Tuning an antibody against KhpA

The starting design was an antibody Fv that sat against the RNA-binding protein KhpA from Candidatus Levybacteria, with loops from both chains gathered around a glutamate near the target's C-terminus. All structures and changes in binding described here were computed, not measured.

Target sequence: MKDKLVTLVKSIVEQEDKVEVEESSEGGVVNLTIKVDPEEIGKVIGKGGKVIKSLRNVMKIAAMKQNIKVFVNLAENPQ

Starting design: VH: EVQLQQSGAELVKPGASVKLSCTASGFNIKSYYIHWVKQRPEQGLEWIGRIYPKNGNTRYDPKFQGKATITADTSSNSAYLQVSSLTSEDTAVYYCARLSTQTLVLDYWGQGTSVTVSS VL: DIQMTQTTSSLSASLGDRVTISCRASQDASDLVNWYQQKPDGTVKLLIYYADVLQSGVPSRFSGSGSGTDYSLTISNLEQEDVATYFCQQFKKYPYTFGGGTKLEIK

Predicted starting complex, target first:
């Protein structure tokens, strides 16, 4: 799960070396938190949130195939 | 149900300090940034700063550095705003709000606490 | 800092009207702009985020638009419950900043 999301986010941003995904599990649910260069958070969100919605949909499909539940979160660092 | 319950109205004298509380229900404050916003009478909203209660990390608007102090207590599921050296400029309603981890927007707000600084 | 300007401080309209509230950022906000409603009792609710995404539970007569430095909130079919002050807010850069607000009244 984590590595797939890292690959997807790296394809969206220019500062690939600043892409991190933090994984945590709680109650059988996997939480993935995206961290990018603060100046590039808008690229991960996309107009109308369309990019982050697409990332969530891709990760949801992948999670279903493994019978796990995944949530994709954003790190708080808007600058 | 997600709620932020703020402490009651305060009437305080110039030069004093006040400490306002914001208690969460329906979620664990530990995992969410809590923001504080000021509104003077008949005026707009001013962002004061925010805290991440899990580690206590804060960030402030420079205008409030030294004036405002944001703290949290994860055991009581609460965040606090202290405003020091009160003047008439500190007469305002103070709001707390939760930052969504999914959107990075302030999705739930407390009801606000009125602070009146009077001579 | 990014300054947010709402040049209209108050606005009066009739029930059923369509109103548009403008907000300008001093520099590109990259659609990282929210709209809030503050009712007369002080209650604050998120209406719109990312410039044009409607928050869950908000009536569809509210809509947002804009990009770059120019953003707007539109209320169609104005209802009495829409009497409130409306604020835009940018969250691209710290400090977060709000517009001065537009007070909407029904005449």
């Amino acid at each position: 799960m984590k590595d797939k999301l890292v690959t997807l986010v790296k394809s969206i941003v220019e500062q690939e070396d600043k892409v991190e995904v933090e994984e945590s599990s709680e109650g059988g649910v996997v939480n993935l938190t995206i961290k990018v260069d603060p100046e590039e958070i808008g690229k991960v969100i996309g107009k109308g949130g369309k990019v982050i919605k697409s990332l969530r949909n891709v990760m949801k499909i992948a999670a279903m195939k493994q019978n796990i539940k995944v949530f994709v979160n954003l790190a708080e660092n808007p600058q | 149900e997600v709620q932020l319950q703020q402490s009651g109205a305060e009437l305080v004298k110039p030069g004093a300090s006040v400490k306002l509380s914001c208690t969460a229900s329906g979620f664990n404050i530990k995992s969410y940034y809590i923001h504080w916003v000021k509104q003077r009478p008949e005026q707009g909203l001013e962002w004061i700063g925010r805290i991440y209660p899990k580690n206590g990390n804060t960030r402030y608007d420079p205008k409030f550095q030294g004036k405002a102090t944001i703290t949290a207590d994860t055991s009581s599921n609460s965040a606090y705003l202290q405003v020091s050296s009160l003047t008439s400029e500190d007469t305002a309603v103070y709001y707390c709000a939760r930052l969504s981890t999914q959107t990075l927007v302030l999705d739930y707000w407390g009801q606000g606490t009125s602070v009146t600084v009077s001579s | 800092d990014i300054q947010m300007t709402q040049t209209t401080s108050s606005l009066s309209a009739s029930l059923g009207d369509r109103v548009t509230i403008s907000c300008r950022a001093s520099q590109d906000a990259s659609d990282l702009v929210n709209w809030y409603q503050q009712k007369p009792d002080g209650t604050v609710k998120l209406l719109i985020y990312y410039a044009d995404v409607l928050q869950s539970g908000v009536p569809s007569r509210f809509s947002g638009s804009g990009s770059g430095t120019d953003y707007s909130l539109t209320i169609s079919n104005l209802e009495q419950e829409d009497v409130a002050t409306y604020f835009c807010q940018q969250f691209k850069k710290y400090p977060y900043t709000f517009g001065g607000g537009t007070k909407l009244e029904i005449k």

Binder residues carry H: or L: for the heavy or light chain, and target residues have no prefix. Numbering is sequential along each chain.

The glutamate, Glu76, formed a salt bridge with H:Arg50, took hydrogen bonds from L:Tyr94 and L:Tyr96, and rested against H:Tyr33 and H:Leu99. In CDR-H3, H:Thr101 paired its backbone with that of Leu74, while H:Leu104 nestled against Ile41 and the stretch from Leu74 to Glu76. Nearby, L:Leu32 covered Gly42, L:Tyr50 lay across Ile45, Gly48 and Gly49, and L:Asp31 formed a salt bridge with Lys47. Each trial mutated the best design so far, called the parent.

Trial 1 was H:p.Leu104Ile + L:p.Leu32Val: essentially no change in predicted binding. Both side chains stayed hydrophobic but now branched closer to the backbone, and the antibody adopted a different pose. H:Ile104 lay against Gly42 and Lys43, away from the leucine's old partners, while L:Val32 had no lasting contact. The rearrangement offered no clear advantage, so the parent stayed.

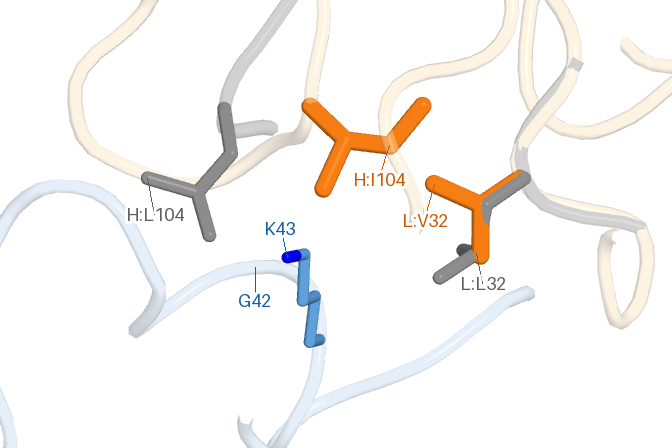
H:p.Leu104Ile + L:p.Leu32Val near Gly42 and Lys43, with the old binder laid onto the new pose, old side chains in gray, new ones in orange and target residues in blue. In every panel, a dashed line is a polar contact in that particular model; some don't hold up in repeat predictions, and the text doesn't count them.

In trial 2, the H:p.Tyr33Phe + L:p.Tyr94His variant was predicted to perform worse than the parent. Both tyrosines had flanked Glu76. Phenylalanine lacks the hydroxyl, and histidine has a shorter reach, so the pair may have loosened the hold on the glutamate. The variant could not be placed reliably, leaving its contacts unknown.

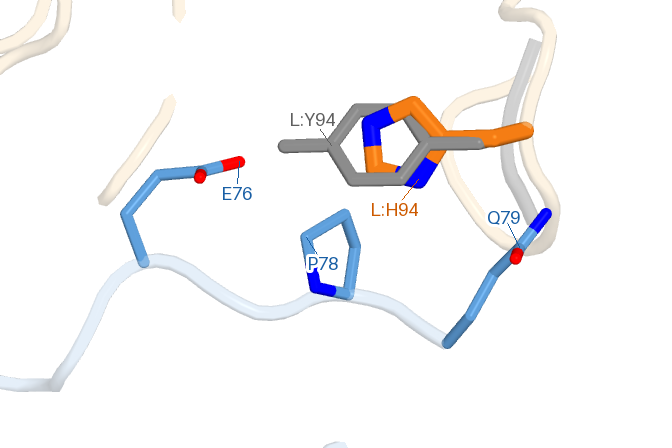
L:p.Tyr94His near Glu76, Pro78 and Gln79, with the variant laid onto the parent's pose.

The trial 3 variant, H:p.Tyr33Trp + L:p.Tyr50Phe, was modelled as a worse binder than the parent. It enlarged the ring beside Glu76 and removed the hydroxyl from the ring covering Ile45, Gly48 and Gly49. Crowding by tryptophan was plausible, but no dependable pose emerged, and neither mutation could be singled out.

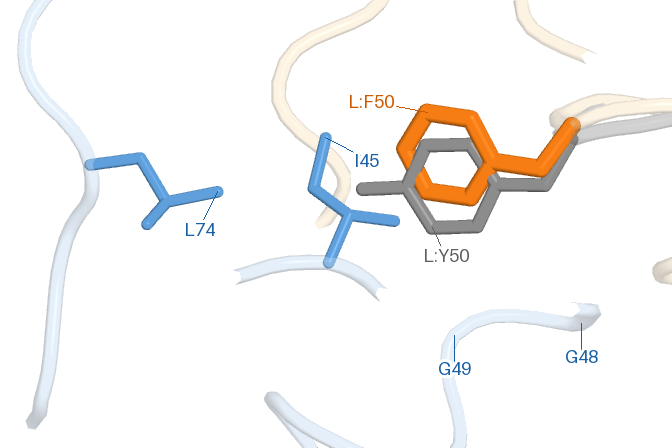
L:p.Tyr50Phe near Ile45, Gly48, Gly49 and Leu74, overlaid on the parent's pose.

Trial 4 put H:p.Thr101Pro + L:p.Lys93Arg on the binder, and predicted binding rose sharply. H:Pro101 kept the threonine's contact with Asn73 and its backbone hydrogen bond to Leu74. Proline restricts the backbone, so it may have steadied CDR-H3 against this target strand. In CDR-L3, lysine had only grazed Glu39, whereas L:Arg93, with its longer reach, formed a salt bridge.

Elsewhere, H:Arg50 gained a hydrogen bond to the Glu76 backbone, and L:Tyr94 exchanged its bond to Glu76 for a backbone pairing with Gln79. The contributions of the two mutations could not be separated, and both were carried forward.

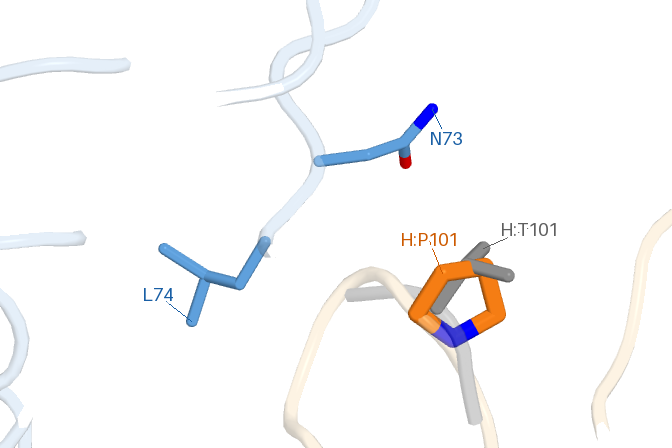
H:p.Thr101Pro beside Asn73 and Leu74.

In trial 5, the binder with H:p.Leu99Ala + L:p.Leu32Ala was a far weaker predicted hit than its new parent. The leucines had rested against Glu76 and Gly42, respectively. Trimming both to methyl groups probably removed useful packing, though there was no trustworthy pose to confirm it.

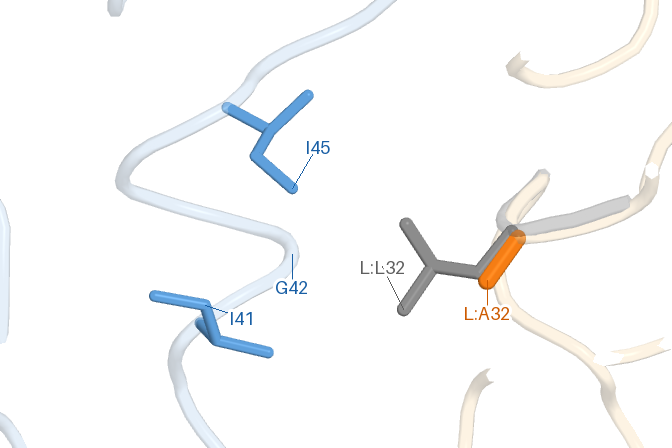
L:p.Leu32Ala near Ile41, Gly42 and Ile45, overlaid on the parent's pose.

Trial 6 was L:p.Ser30Gly + L:p.Asp31Asn: a better predicted binder. Neither serine nor glycine at L:30 held a steady contact, and neutral L:Asn31 only brushed Lys47, giving up the aspartate's salt bridge. Meanwhile, L:Tyr94 regained its hydrogen bond to Glu76. Glycine and asparagine both accommodate unusual backbone angles, so CDR-L1 may have settled more comfortably, but the local contacts did not explain the gain. This variant became the parent.

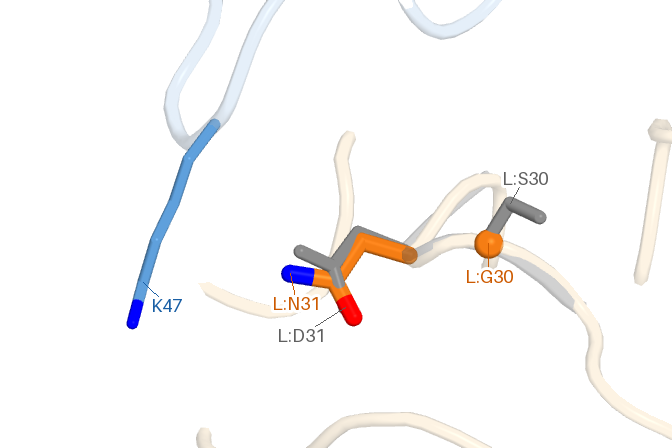
L:p.Ser30Gly + L:p.Asp31Asn near Lys47.

In trial 7, the L:p.Leu32Ser variant was predicted to perform far worse than the parent. Leucine had covered Gly42, where the absence of a side chain lets a partner approach the target helix closely. Small, polar serine was probably a poor cover for that surface. No reliable pose was found, but this lone mutation showed that the position mattered.

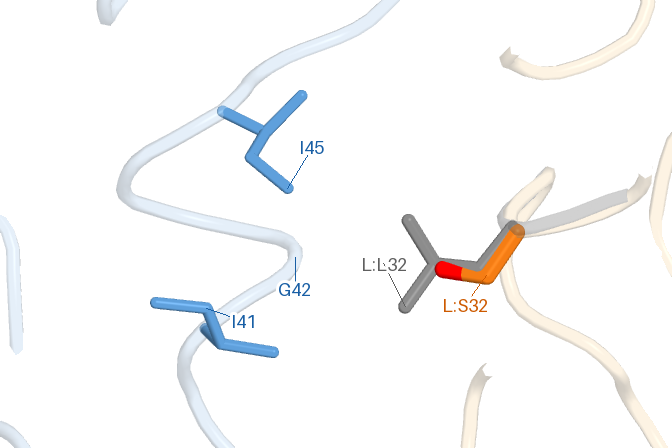
L:p.Leu32Ser near Ile41, Gly42 and Ile45, overlaid on the parent's pose.

The trial 8 variant, L:p.Leu32Gln, was modelled as a much worse binder than the parent. Glutamine merely skimmed Ile41, Gly42 and Ile45, and a hydrogen bond that the parent made from H:Arg59 to Asn77 disappeared. Since glutamine is close to leucine in size, bulk alone seemed insufficient, and its polar amide probably suited this nonpolar patch poorly.

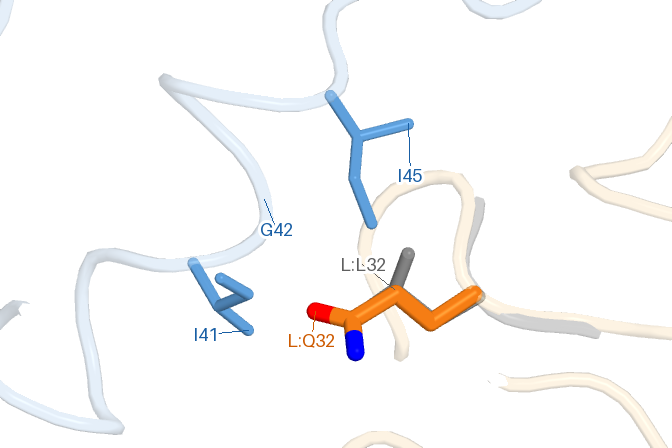
L:p.Leu32Gln beside Ile41, Gly42 and Ile45.

Trial 9 put H:p.Tyr33Asn + H:p.Pro101Val on the binder, and predicted binding fell. In the parent, H:Tyr33 both leaned on Glu76 and hydrogen-bonded to its backbone. The shorter asparagine kept only the packing, and the bonds from H:Arg50 to the Glu76 backbone and from H:Arg59 to Asn77 also went. H:Val101 preserved the proline's contacts, so the visible losses centered on the Glu76 loop, although a more flexible CDR-H3 could have contributed.

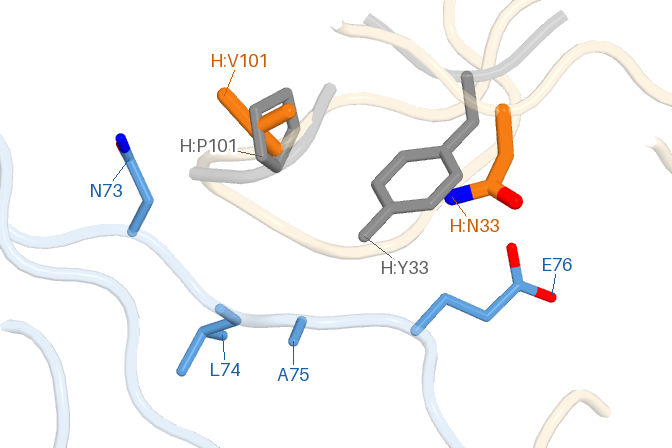
H:p.Tyr33Asn + H:p.Pro101Val along Asn73, Leu74, Ala75 and Glu76.

In trial 10, the binder with H:p.His35Lys + L:p.Tyr94Arg was a weaker predicted hit than the parent. Both positions traded hydrogen bonds to Glu76 for salt bridges, and L:Arg94 engaged Asn77 and Gln79 instead of Pro78. However, H:Tyr33 and H:Arg50 let go of the Glu76 backbone, and H:Arg59 moved from Asn77 to Gln79. Crowding positive charges together and stripping away their water may have cost more than the new bridges returned.

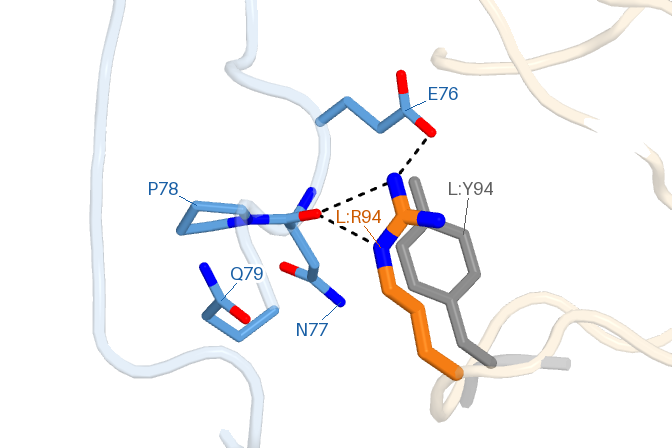
L:p.Tyr94Arg beside Glu76, Asn77, Pro78 and Gln79.

Trial 11 was L:p.Arg93Leu + L:p.Tyr94Leu: a worse predicted binder. L:Leu93 had no charge to pair with Glu39 and hardly reached it. L:Leu94 settled against Asn77, abandoning the tyrosine's contacts with Glu76 and Pro78, and H:Arg59 lost its bond to Asn77. Purely hydrophobic side chains appeared ill suited to a loop facing glutamates.

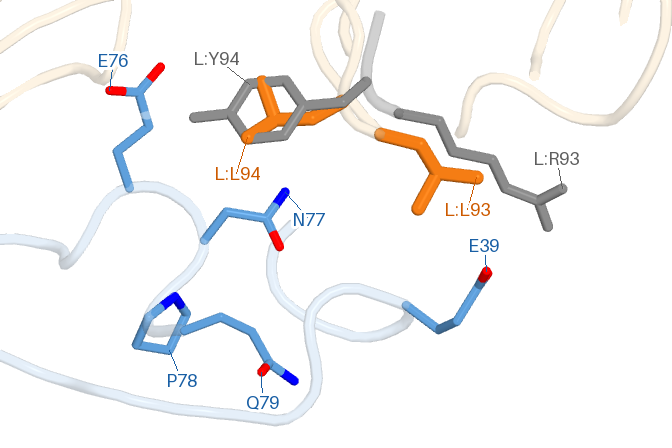
L:p.Arg93Leu + L:p.Tyr94Leu with Glu39 and the stretch from Glu76 to Gln79.

In trial 12, the H:p.Tyr33Lys + H:p.Arg50Ser variant was predicted to perform far worse than the parent. The salt bridge to Glu76 effectively moved to H:Lys33, as the short H:Ser50 made no stable contact. Both positions lost their hydrogen bonds to the Glu76 backbone, H:Arg59 released Asn77, and H:Leu104 slipped from Ile41 toward Ala75. Supplying the charge from elsewhere apparently could not replace the original geometry.

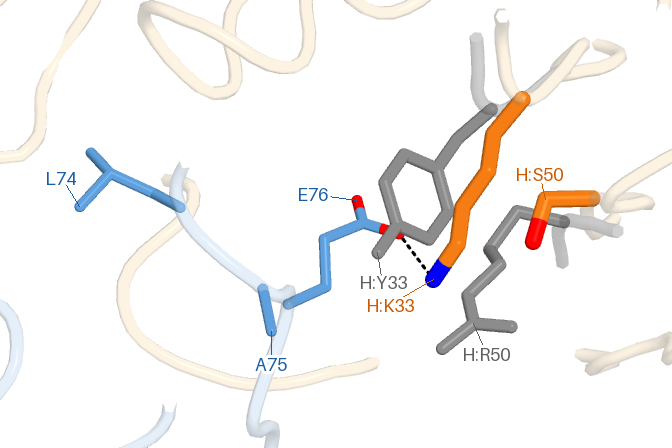
H:p.Tyr33Lys + H:p.Arg50Ser near Leu74, Ala75 and Glu76.

The trial 13 variant, H:p.Leu106Met, was modelled as a better binder than the parent. Neither side chain at this CDR-H3 position touched the target consistently, and L:Leu32 even eased away from Gly42, so the contacts did not account for the improvement. Flexible methionine might have adjusted the packing that supports the loop. The mutation was carried forward.

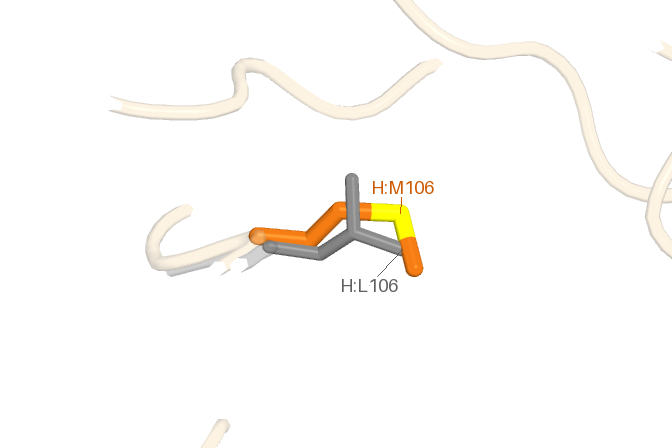
H:p.Leu106Met, with no target residue close enough to be drawn.

Trial 14 put H:p.Tyr33Leu + H:p.Leu104Phe on the binder, and predicted binding dropped steeply. H:Phe104 kept the leucine's partners and added Ala75, while a shift in pose brought more light-chain packing against Gly42, Ile45 and Gly48. But H:Leu33 lost steady contact with the target, and Glu76 was deprived of its bond from H:His35, its backbone bond from H:Arg50 and its packing with H:Leu99. Extra contact around the helix did not seem to compensate for a looser glutamate site.

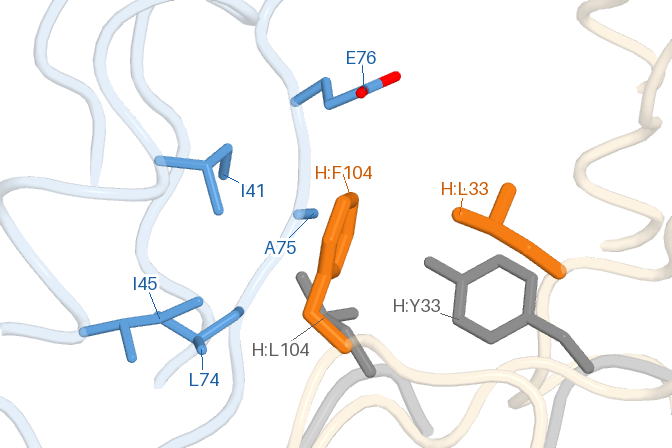
H:p.Tyr33Leu + H:p.Leu104Phe with Ile41, Ile45, Leu74, Ala75 and Glu76.

In trial 15, the binder with H:p.Leu99Arg + L:p.Asp52Ser was a far weaker predicted hit than the parent. H:Arg99 still lay against Glu76 and added a salt bridge, and L:Lys92 formed another with Glu39. Yet H:Tyr33, H:His35 and H:Arg50 all lost hydrogen bonds to Glu76, suggesting that the incoming arginine disturbed the site. L:Ser52, like the aspartate before it, stayed at the fringe near Gly48, though its effect was not tested separately.

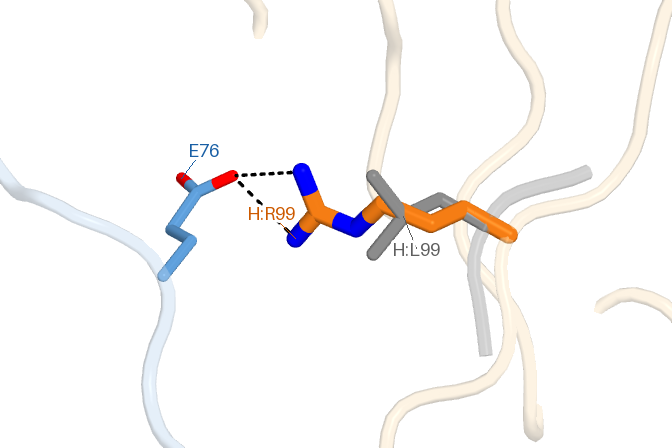
H:p.Leu99Arg beside Glu76.

Trial 16 was H:p.Tyr33Arg + L:p.Leu32Trp: a much worse predicted binder. A flexible, charged side chain replaced the ring that held Glu76, and a bulky indole replaced the leucine lying lightly against Ile41, Gly42 and Ile45. Either might have been hard to accommodate, but the pose was too uncertain to tell.

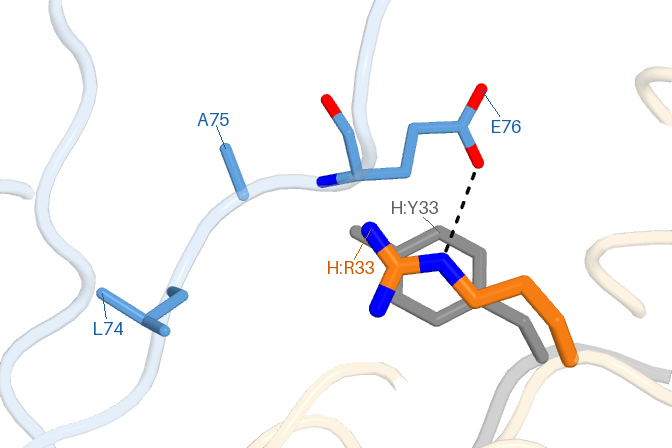
H:p.Tyr33Arg near Leu74, Ala75 and Glu76, overlaid on the parent's pose.

The best design overall came from trial 13 and carried H:p.Thr101Pro + H:p.Leu106Met + L:p.Ser30Gly + L:p.Asp31Asn + L:p.Lys93Arg. It was predicted to bind far better than the starting design, and its interface was modelled with confidence.

Final design: VH: EVQLQQSGAELVKPGASVKLSCTASGFNIKSYYIHWVKQRPEQGLEWIGRIYPKNGNTRYDPKFQGKATITADTSSNSAYLQVSSLTSEDTAVYYCARLSPQTLVMDYWGQGTSVTVSS VL: DIQMTQTTSSLSASLGDRVTISCRASQDAGNLVNWYQQKPDGTVKLLIYYADVLQSGVPSRFSGSGSGTDYSLTISNLEQEDVATYFCQQFKRYPYTFGGGTKLEIK

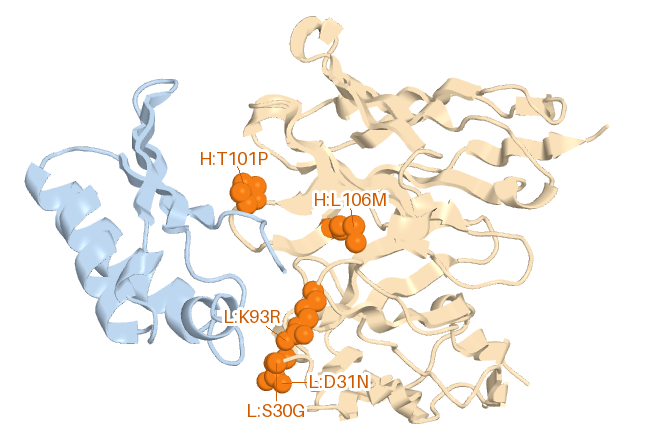
The whole final complex, with the target in pale blue, the binder in pale orange and the side chains that differ from the start as orange spheres.

Above all, the predictions favored a binder that held both the side chain and the backbone of Glu76. That meant arginine at H:50, hydrogen-bonding rings at H:Tyr33, H:His35, L:Tyr94 and L:Tyr96, and a nonpolar wall at H:Leu99, with H:Arg59 extending the hold to Asn77 and Pro78. They also favored proline at H:101 against the target strand together with arginine at L:93 facing Glu39, and nonpolar cover from H:Leu104, L:Leu32 and L:Tyr50 around the Ile41 to Ile45 helix. Away from direct contact, methionine was preferred to leucine at H:106, while the salt bridge to Lys47 was dispensable alongside glycine at L:30.

The predictions disfavored polar replacements for L:Leu32 and leucines in place of the L:Arg93 and L:Tyr94 pair. Every variant that replaced H:Tyr33 or put a new positive side chain beside Glu76 also fared worse, although each carried a second mutation. In these models, preserving the hydrogen bonds around that glutamate appeared to matter more than adding salt bridges to it.